Client: The target is an EthD domain-containing protein from Pseudomonadota, possibly just one domain of it: MGALKVVSFLKRRPDLDLPAFSEYWRSVHKAHAMKLVEAGFIRGYIQNHPLGAGLDGLATIADGSPELWIDSADCLQRLVQSPEYLEGAGPDEANFSAPPVIACVAEERVLRDGEAPAGAIKLMLAVRRHPQLEMAEFRERWLAGESALLPQRCLRLTRHAALDDDAPIHGTEFSWWPDLETLRQAWQGRDPAAAEMLVARHSLAGLLALEEVVVAPPAQHCEPTSLLPEPVQTES

The starting design is a 69-residue minibinder: MKITQVDGVEIEVLEIKDDSLLARFTDGDEVYDLTIENYEDAYKYGDYYILIYYDEERDKSYELIIERD

Predicted starting complex, target first:
């Protein structure tokens, strides 16, 4: 198992509008998060800011969604216990977001490796596994790209499967679209039952976002090269 | 018991029964009452229940965050 992704979904604090939420997150909170990057806990960091639009019938899961690439679940444990988190990013969450933060630690697969231009619309969908499937079976089939949620006309497509069955979200699918009109046509043309054997009925929720890359994700989907003790092998 | 969600839909709990609840949804100018059944089967996340609720009549889903205290 390679490097891991933490996908989190944030609600804005009720007294903030979407622009104020995004501005605080992009500026003040990002500075706290960068301390975690500088301490070596985070290998990639993306902020997905709310577009402020929806798709007909789709529940909105969040106002925003950070993606973090980490080397392991143990790394995440150390991150949440670190001074940089406990005295910085952790307490700062209350200044722009409201609990709970819905998150999962997931394995990522790139299903369509295209480039998305600046301003591309990112659709972030979340599901729970069909209750008759074991998590391992769900993870394998989901990451293989089984049962498309939308017609596959997007620029880029990734899927992520949670490591733990005791997570609020078992799978996510991110897709990038050239514009909102193209996305809405795909949404209208979808088969809502296409994934009914793989995902729980009515578990689908999502967010339309504009992606901001703060720290570029590692190439090769988060290979953990920084975890290897290079000096031991090369000199001694 | 308090119910919140991300969109601008306001939700007021009107009545709590065994494992269901009656809630009033205010979505702009539209007001309607929905019975949310088996909410205790929702995912328990700390002091919250998290539920994607599907309203079949409106063919619309909501993420409901339910505080059980």
């Amino acid at each position: 198992m390679g490097a891991l992704k933490v996908v989190s979904f944030l609600k804005r604090r009720p007294d903030l509008d979407l622009p104020a939420f995004s501005e605080y997150w992009r500026s003040v909170h990002k500075a706290h998060a960068m301390k975690l990057v500088e301490a070596g806990f985070i290998r990639g960091y993306i902020q997905n800011h709310p577009l402020g639009a929806g798709l007909d019938g789709l529940a909105t899961i969040a106002d925003g969604s950070p993606e973090l690439w980490i080397d392991s679940a143990d790394c995440l444990q150390r991150l949440v216990q670190s001074p940089e988190y406990l005295e910085g990013a952790g307490p700062d969450e209350a200044n722009f977001s409201a609990p709970p933060v819905i998150a999962c630690v997931a394995e990522e697969r790139v299903l369509r490796d295209g480039e998305a231009p600046a301003g591309a619309i990112k659709l972030m969908l979340a599901v729970r596994r069909h209750p008759q499937l074991e998590m391992a079976e769900f993870r394998e089939r989901w990451l293989a790209g089984e049962s498309a949620l939308l017609p596959q006309r997007c620029l880029r497509l990734t899927r992520h499967a949670a490591l733990d069955d005791d997570a609020p979200i078992h799978g996510t699918e991110f897709s990038w679209w050239p514009d909102l009109e193209t996305l809405r046509q795909a949404w209208q043309g979808r088969d809502p039952a296409a994934a009914e054997m793989l995902v729980a009925r009515h578990s689908l929720a999502g967010l339309l976002a504009l992606e901001e890359v703060v720290v570029a994700p590692p190439a090769q989907h988060c290979e953990p090269t920084s975890l290897l003790p290079e000096p031991v092998q090369t000199e001694s | 018991m308090k119910i919140t969600q991300v969109d601008g839909v306001e939700i007021e709990v009107l009545e709590i029964k065994d494992d269901s609840l009656l809630a009033r949804f205010t979505d702009g100018d539209e007001v309607y009452d929905l019975t949310i059944e088996n909410y205790e089967d929702a995912y328990k996340y700390g002091d919250y229940y998290i539920l994607i609720y599907y309203d079949e009549e409106r063919d619309k889903s909501y993420e409901l965050i339910i505080e059980r205290d």

Where do they meet?

Consultant: Mostly on target loops, including K11, G57 to A62, P99 to V101, D166 to P168 and H202 to L204, with I102 and A205 on nearby strands. The binder faces them with strands 4 to 6 and a loop carrying V6 and D7. None of these binders has been made or assayed, so every structure and binding effect is a prediction.

Client: We begin with Y to H at position 45.

Consultant: Computed binding goes down sharply. On strand 4, the binder's Y45 lies against target P100 and V101 and hydrogen-bonds to the V101 backbone. The histidine variant has no reliable placement, so the cause is uncertain; a smaller, more polar ring may suit this greasy patch poorly.

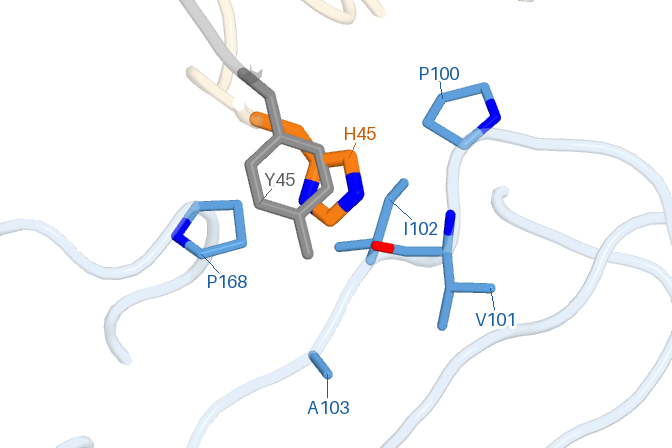
Y to H at position 45 near target P100, V101 and I102, with the old side chain gray, the new one orange and target residues blue. Here and below, any dashes link polar atoms that lie close in one sampled model; the text counts only contacts that most of the models share.

Client: What about S to D at position 61 with Y to R at position 62?

Consultant: The pair is predicted to weaken binding greatly. On strand 6, binder S61 makes a backbone hydrogen bond with target G57 and touches A59, which binder Y62 only grazes. The variant cannot be placed with confidence, and neither new charge can be singled out.

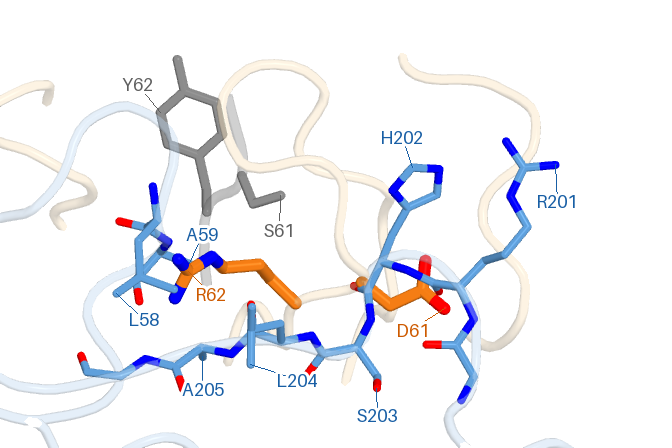
S to D at position 61 and Y to R at position 62, laid onto the earlier pose near target L58, A59 and H202.

Client: And E to F at position 63?

Consultant: Computed binding goes up a great deal, making this the best design so far. The binder's glutamate touches only target I61, whereas phenylalanine also reaches I102 and A205. Replacing a charge with a hydrophobic ring probably suits these nonpolar neighbors. Binder Y45 also trades its packing against V101 for a hydrogen bond to the target's A103 backbone.

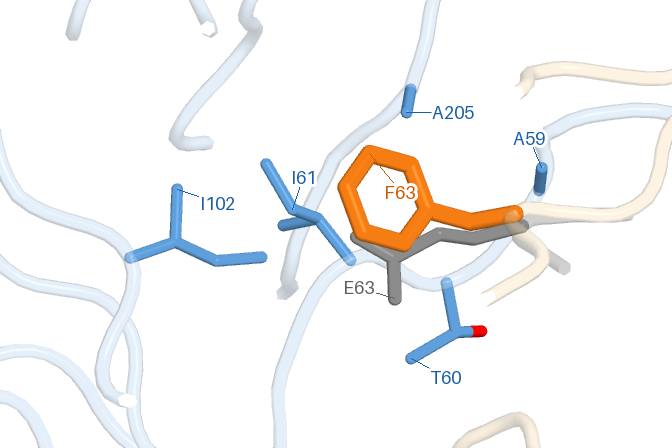
E to F at position 63 beside target I61, I102 and A205.

Client: With F63 in place, take Y to M at position 43 and I to F at position 50.

Consultant: Together they are expected to hurt. Binder Y43, on strand 4, hydrogen-bonds to target D166 and the backbone of D166 and A167, and rests against P168. Methionine loses those bonds and touches R128 and P168. On strand 5, binder F50 adds target P100 and P168 to its I102 contact, but binder Y45 loses its hold on P100 and the V101 backbone. The losses seem to outweigh the added packing.

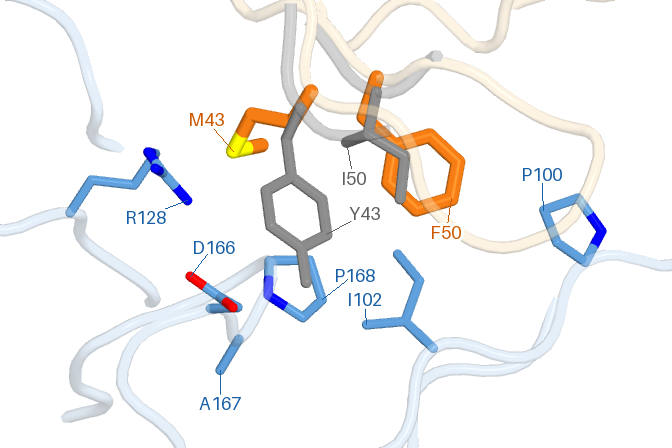
Y to M at position 43 and I to F at position 50, with target P100, I102, D166 and P168.

Client: How about V to A at position 6 and F to R at position 63?

Consultant: The calculation strongly disfavors them, and the binder shifts on the target. Binder V6 nestles among target K11, T60, A62 and D63, while alanine makes no lasting contact. Arginine leaves the nonpolar patch for target K11 and the P100 backbone, and binder D7 and Y43 lose hydrogen bonds. Either edit could be responsible.

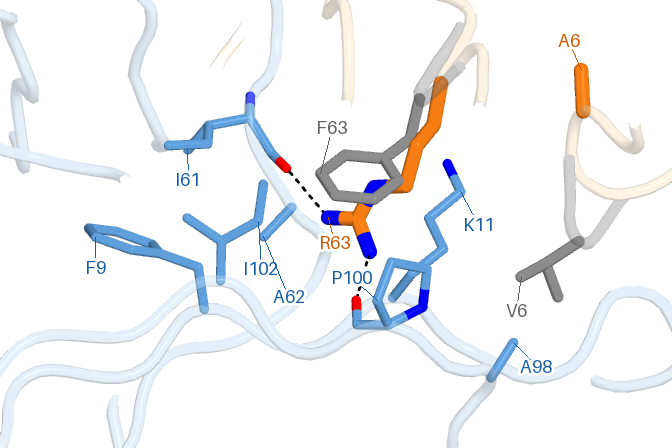
V to A at position 6 and F to R at position 63, with the old binder laid onto the new pose near target K11, I61 and P100.

Client: What does Y to K at position 48 do?

Consultant: It is predicted to weaken binding substantially. On strand 5, binder Y48 covers target P99 and P100, but lysine keeps only P100. Aromatic rings stack well against prolines, and a flexible, charged chain is probably a poor substitute.

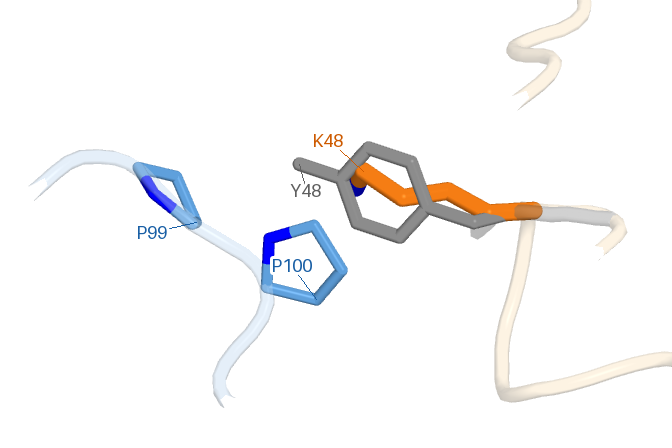
Y to K at position 48 beside target P99 and P100.

Client: And Y to L at position 43?

Consultant: Computed binding goes down. Leucine touches only target R128, giving up the tyrosine's hydrogen bonds and packing along D166 to P168. That loop appears to want both the ring's reach and its hydroxyl.

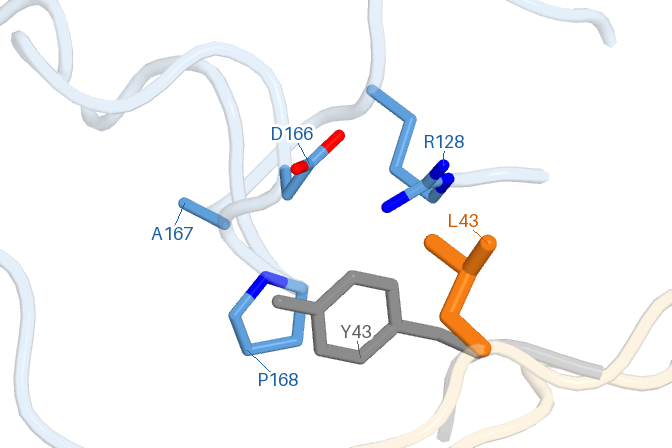
Y to L at position 43 with target R128, D166, A167 and P168.

Client: Take Y to N at position 48 with I to M at position 65.

Consultant: This round is expected to hurt badly. Asparagine loses target P99 and only brushes P100. On strand 6, methionine keeps the isoleucine's contact with target P100 and adds I102, while binder Y43 loses its hydrogen bonds. Uncovering the prolines is a plausible cause, though the edits are not separated.

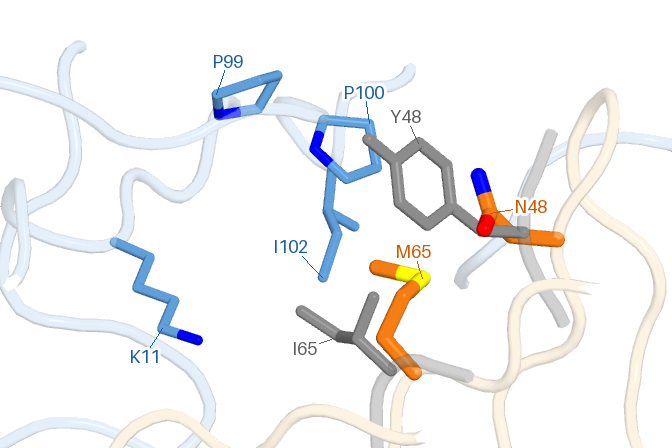
Y to N at position 48 and I to M at position 65, near target P99, P100 and I102.

Client: What about Y to M at position 43 with Y to D at position 48?

Consultant: Computed binding drops steeply. Methionine leaves the target's D166 loop for R128, and aspartate touches P100 without P99. Binder I50 picks up target P168, apparently little compensation for losing both rings.

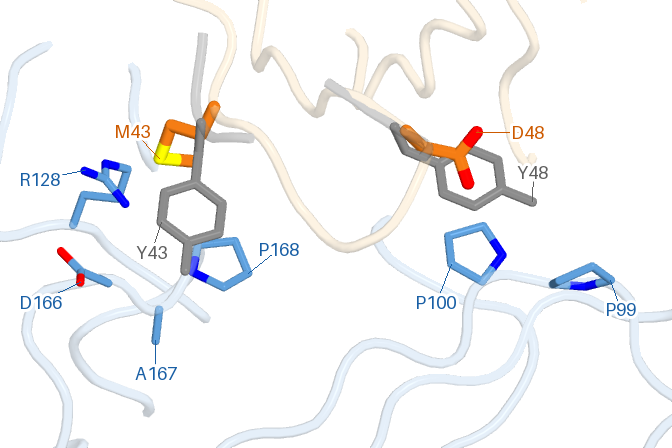
Y to M at position 43 and Y to D at position 48, with target P99, P100, R128 and D166.

Client: And T to K at position 4, Y to T at position 43 and Y to H at position 48?

Consultant: The set is disfavored by the calculation. In the binder's loop, position 4 swaps a hydrogen bond to target K11 for one to the P99 backbone. Binder T43 bonds to target R128 and touches P168 but loses D166, and binder H48 holds only P100. The drop is milder than in the other rounds at position 48, perhaps because histidine keeps a ring, though its companions could matter too.

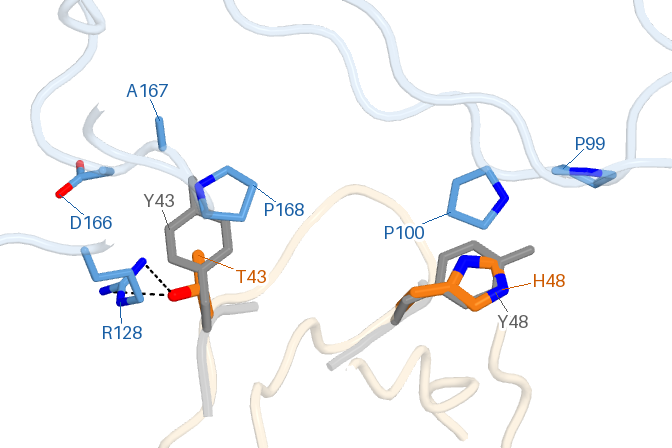
Y to T at position 43 and Y to H at position 48, with target P99, P100, R128 and P168.

Client: How do Q to N at position 5 and I to F at position 65 fare?

Consultant: They are predicted to strengthen binding, and both join F63 in the best design so far. Neither residue at loop position 5 holds on to the target. Binder F65 extends from target P100 to K11 and I102, and binder D7 gains a hydrogen bond to the target's T60 backbone. The larger ring may fill this space better, but its effect is not isolated.

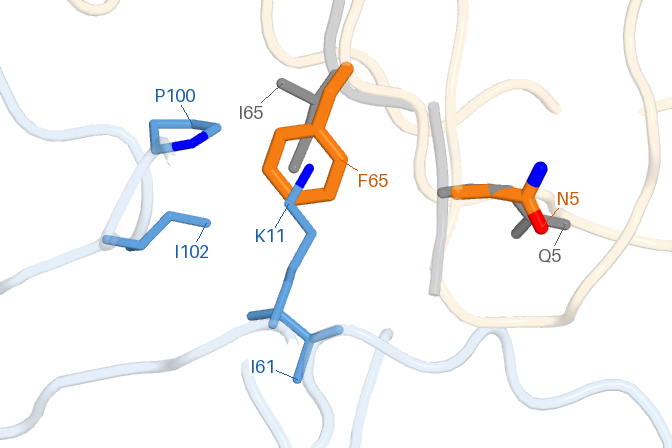
Q to N at position 5 and I to F at position 65, with target K11, P100 and I102.

Client: On that design, what about Y to L at position 62?

Consultant: Computed binding falls a long way. Both side chains merely skim target A59. Binder D7 loses packing against target T60, and binder Y45 against V101, but the contacts do not really explain so large a drop.

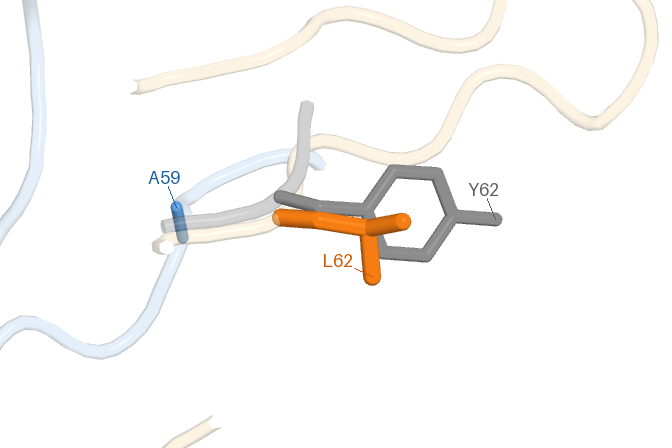
Y to L at position 62 beside target A59.

Client: And D to N at position 7 with F to V at position 65?

Consultant: These are expected to hurt. Binder D7 hydrogen-bonds to the side chain and backbone of target T60, which asparagine hardly reaches. Valine keeps target P100 but loses K11 and I102. Either loss could account for the result.

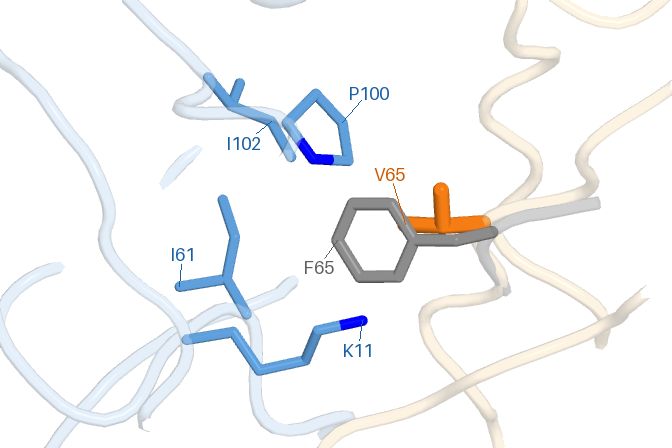
F to V at position 65 with target K11, P100 and I102.

Client: Take Y to E at position 43 and Y to M at position 45.

Consultant: The calculation disfavors the pair. Glutamate forms a salt bridge with target R128 but abandons the D166 loop. Methionine still lies against target P100, I102 and P168, without the tyrosine's hydrogen bonds to the V101 and A103 backbone. Their separate effects are unknown.

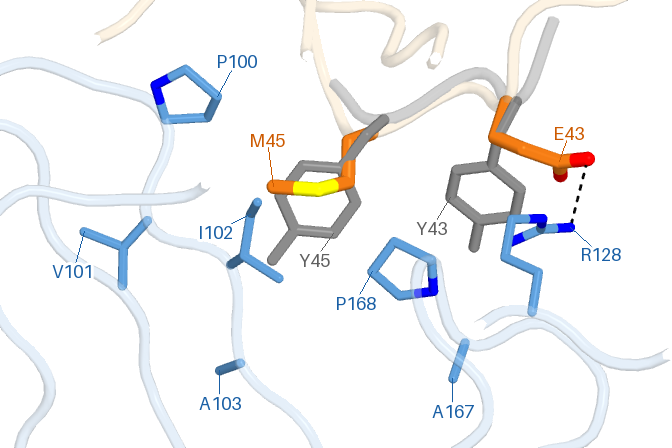
Y to E at position 43 and Y to M at position 45, with target P100, I102, R128 and P168.

Client: What about Y to D at position 43 alone?

Consultant: It is predicted to weaken binding. Aspartate pairs with target R128 and touches P168, yet loses the hydrogen bonds to D166 and A167. As with the other replacements here, reaching R128 does not seem to make up for them.

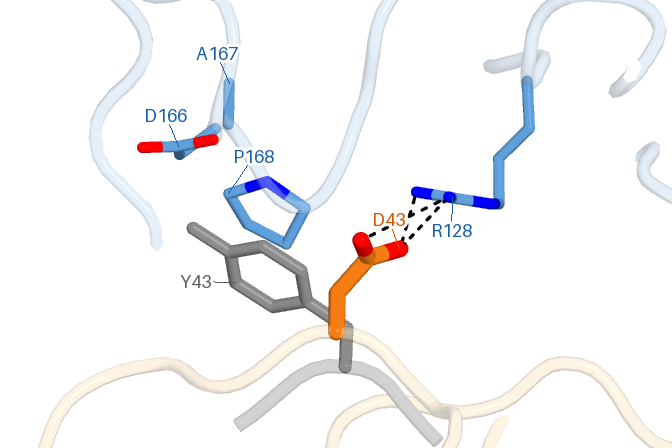
Y to D at position 43 with target R128, D166, A167 and P168.

Client: And D to N at position 47?

Consultant: Computed binding is essentially unchanged, so the edit is not kept. Neither side chain at this binder loop position engages the target consistently, which probably explains why the charge matters little.

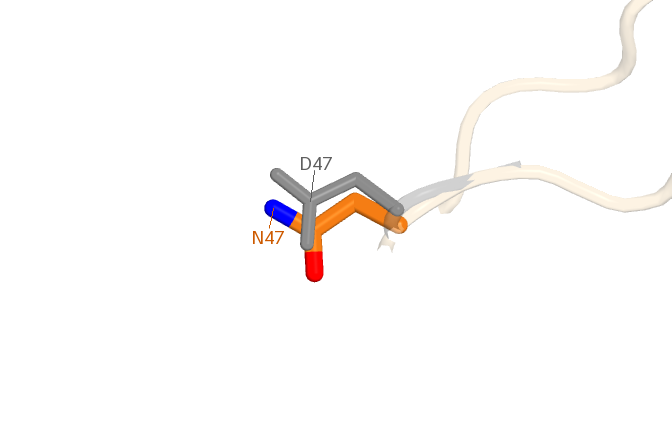
D to N at position 47, with no target residue near enough to draw.

Client: How about Y to I at position 45, Y to L at position 62 and F to L at position 63?

Consultant: Computed binding goes up, and all three are kept. Binder I45 lies against target P100, I102 and P168, without the tyrosine's backbone hydrogen bonds. Binder L63 retains target I61 and I102 but loses A205, and binder L62 still only grazes A59. Binder K60 regains contact with target G57, and binder S61 its backbone bond there. The smaller side chains may let strand 6 settle closer, but no single edit earns the credit, and L62 alone is strongly disfavored.

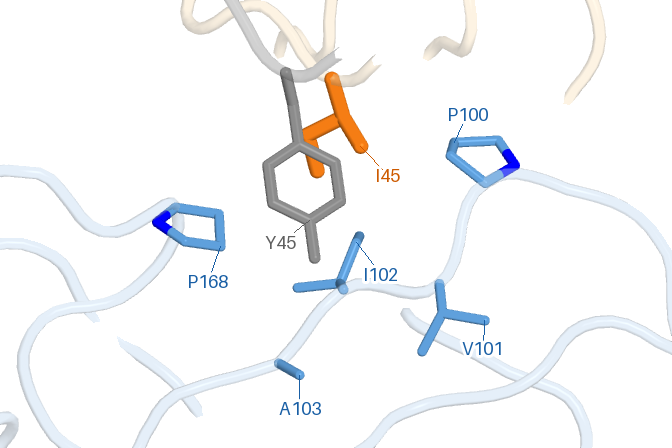
Y to I at position 45 with target P100, V101, I102 and P168.

Client: Which design is best overall?

Consultant: That one, with a confidently modelled interface and far stronger predicted binding than the start. It carries N5, I45, L62, L63 and F65: MKITNVDGVEIEVLEIKDDSLLARFTDGDEVYDLTIENYEDAYKIGDYYILIYYDEERDKSLLLFIERD

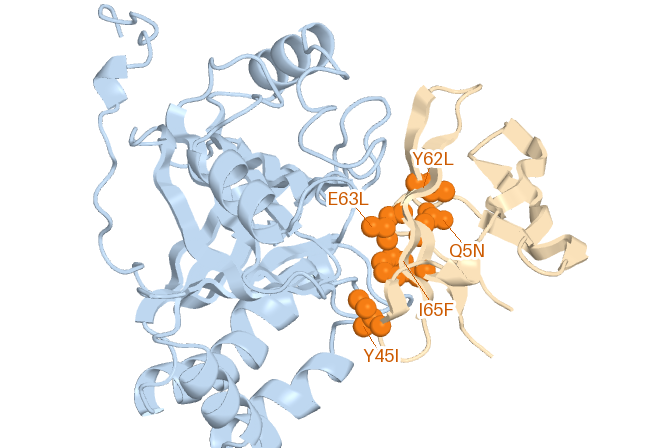
The final complex, with the target pale blue, the binder pale orange and side chains that differ from the start as orange spheres.

Client: So what does this target want from a binder?

Consultant: The predictions favor hydrophobic cover over target I61, P100 and I102: phenylalanine or leucine at binder position 63, phenylalanine at 65, and tyrosine or isoleucine at 45, with leucine and isoleucine seen only together. They favor tyrosine at 43, bonding to the target's D166 loop, and at 48, spanning its P99 and P100. The best design also keeps binder V6 and D7 beside target T60, and the backbone bond from binder S61 to target G57.

They disfavor charges at binder positions 48 and 63, histidine at 45, and giving up binder Y43 to reach target R128. Position 62 calls for care, since its computed effect depends on the accompanying edits even though it scarcely meets the target.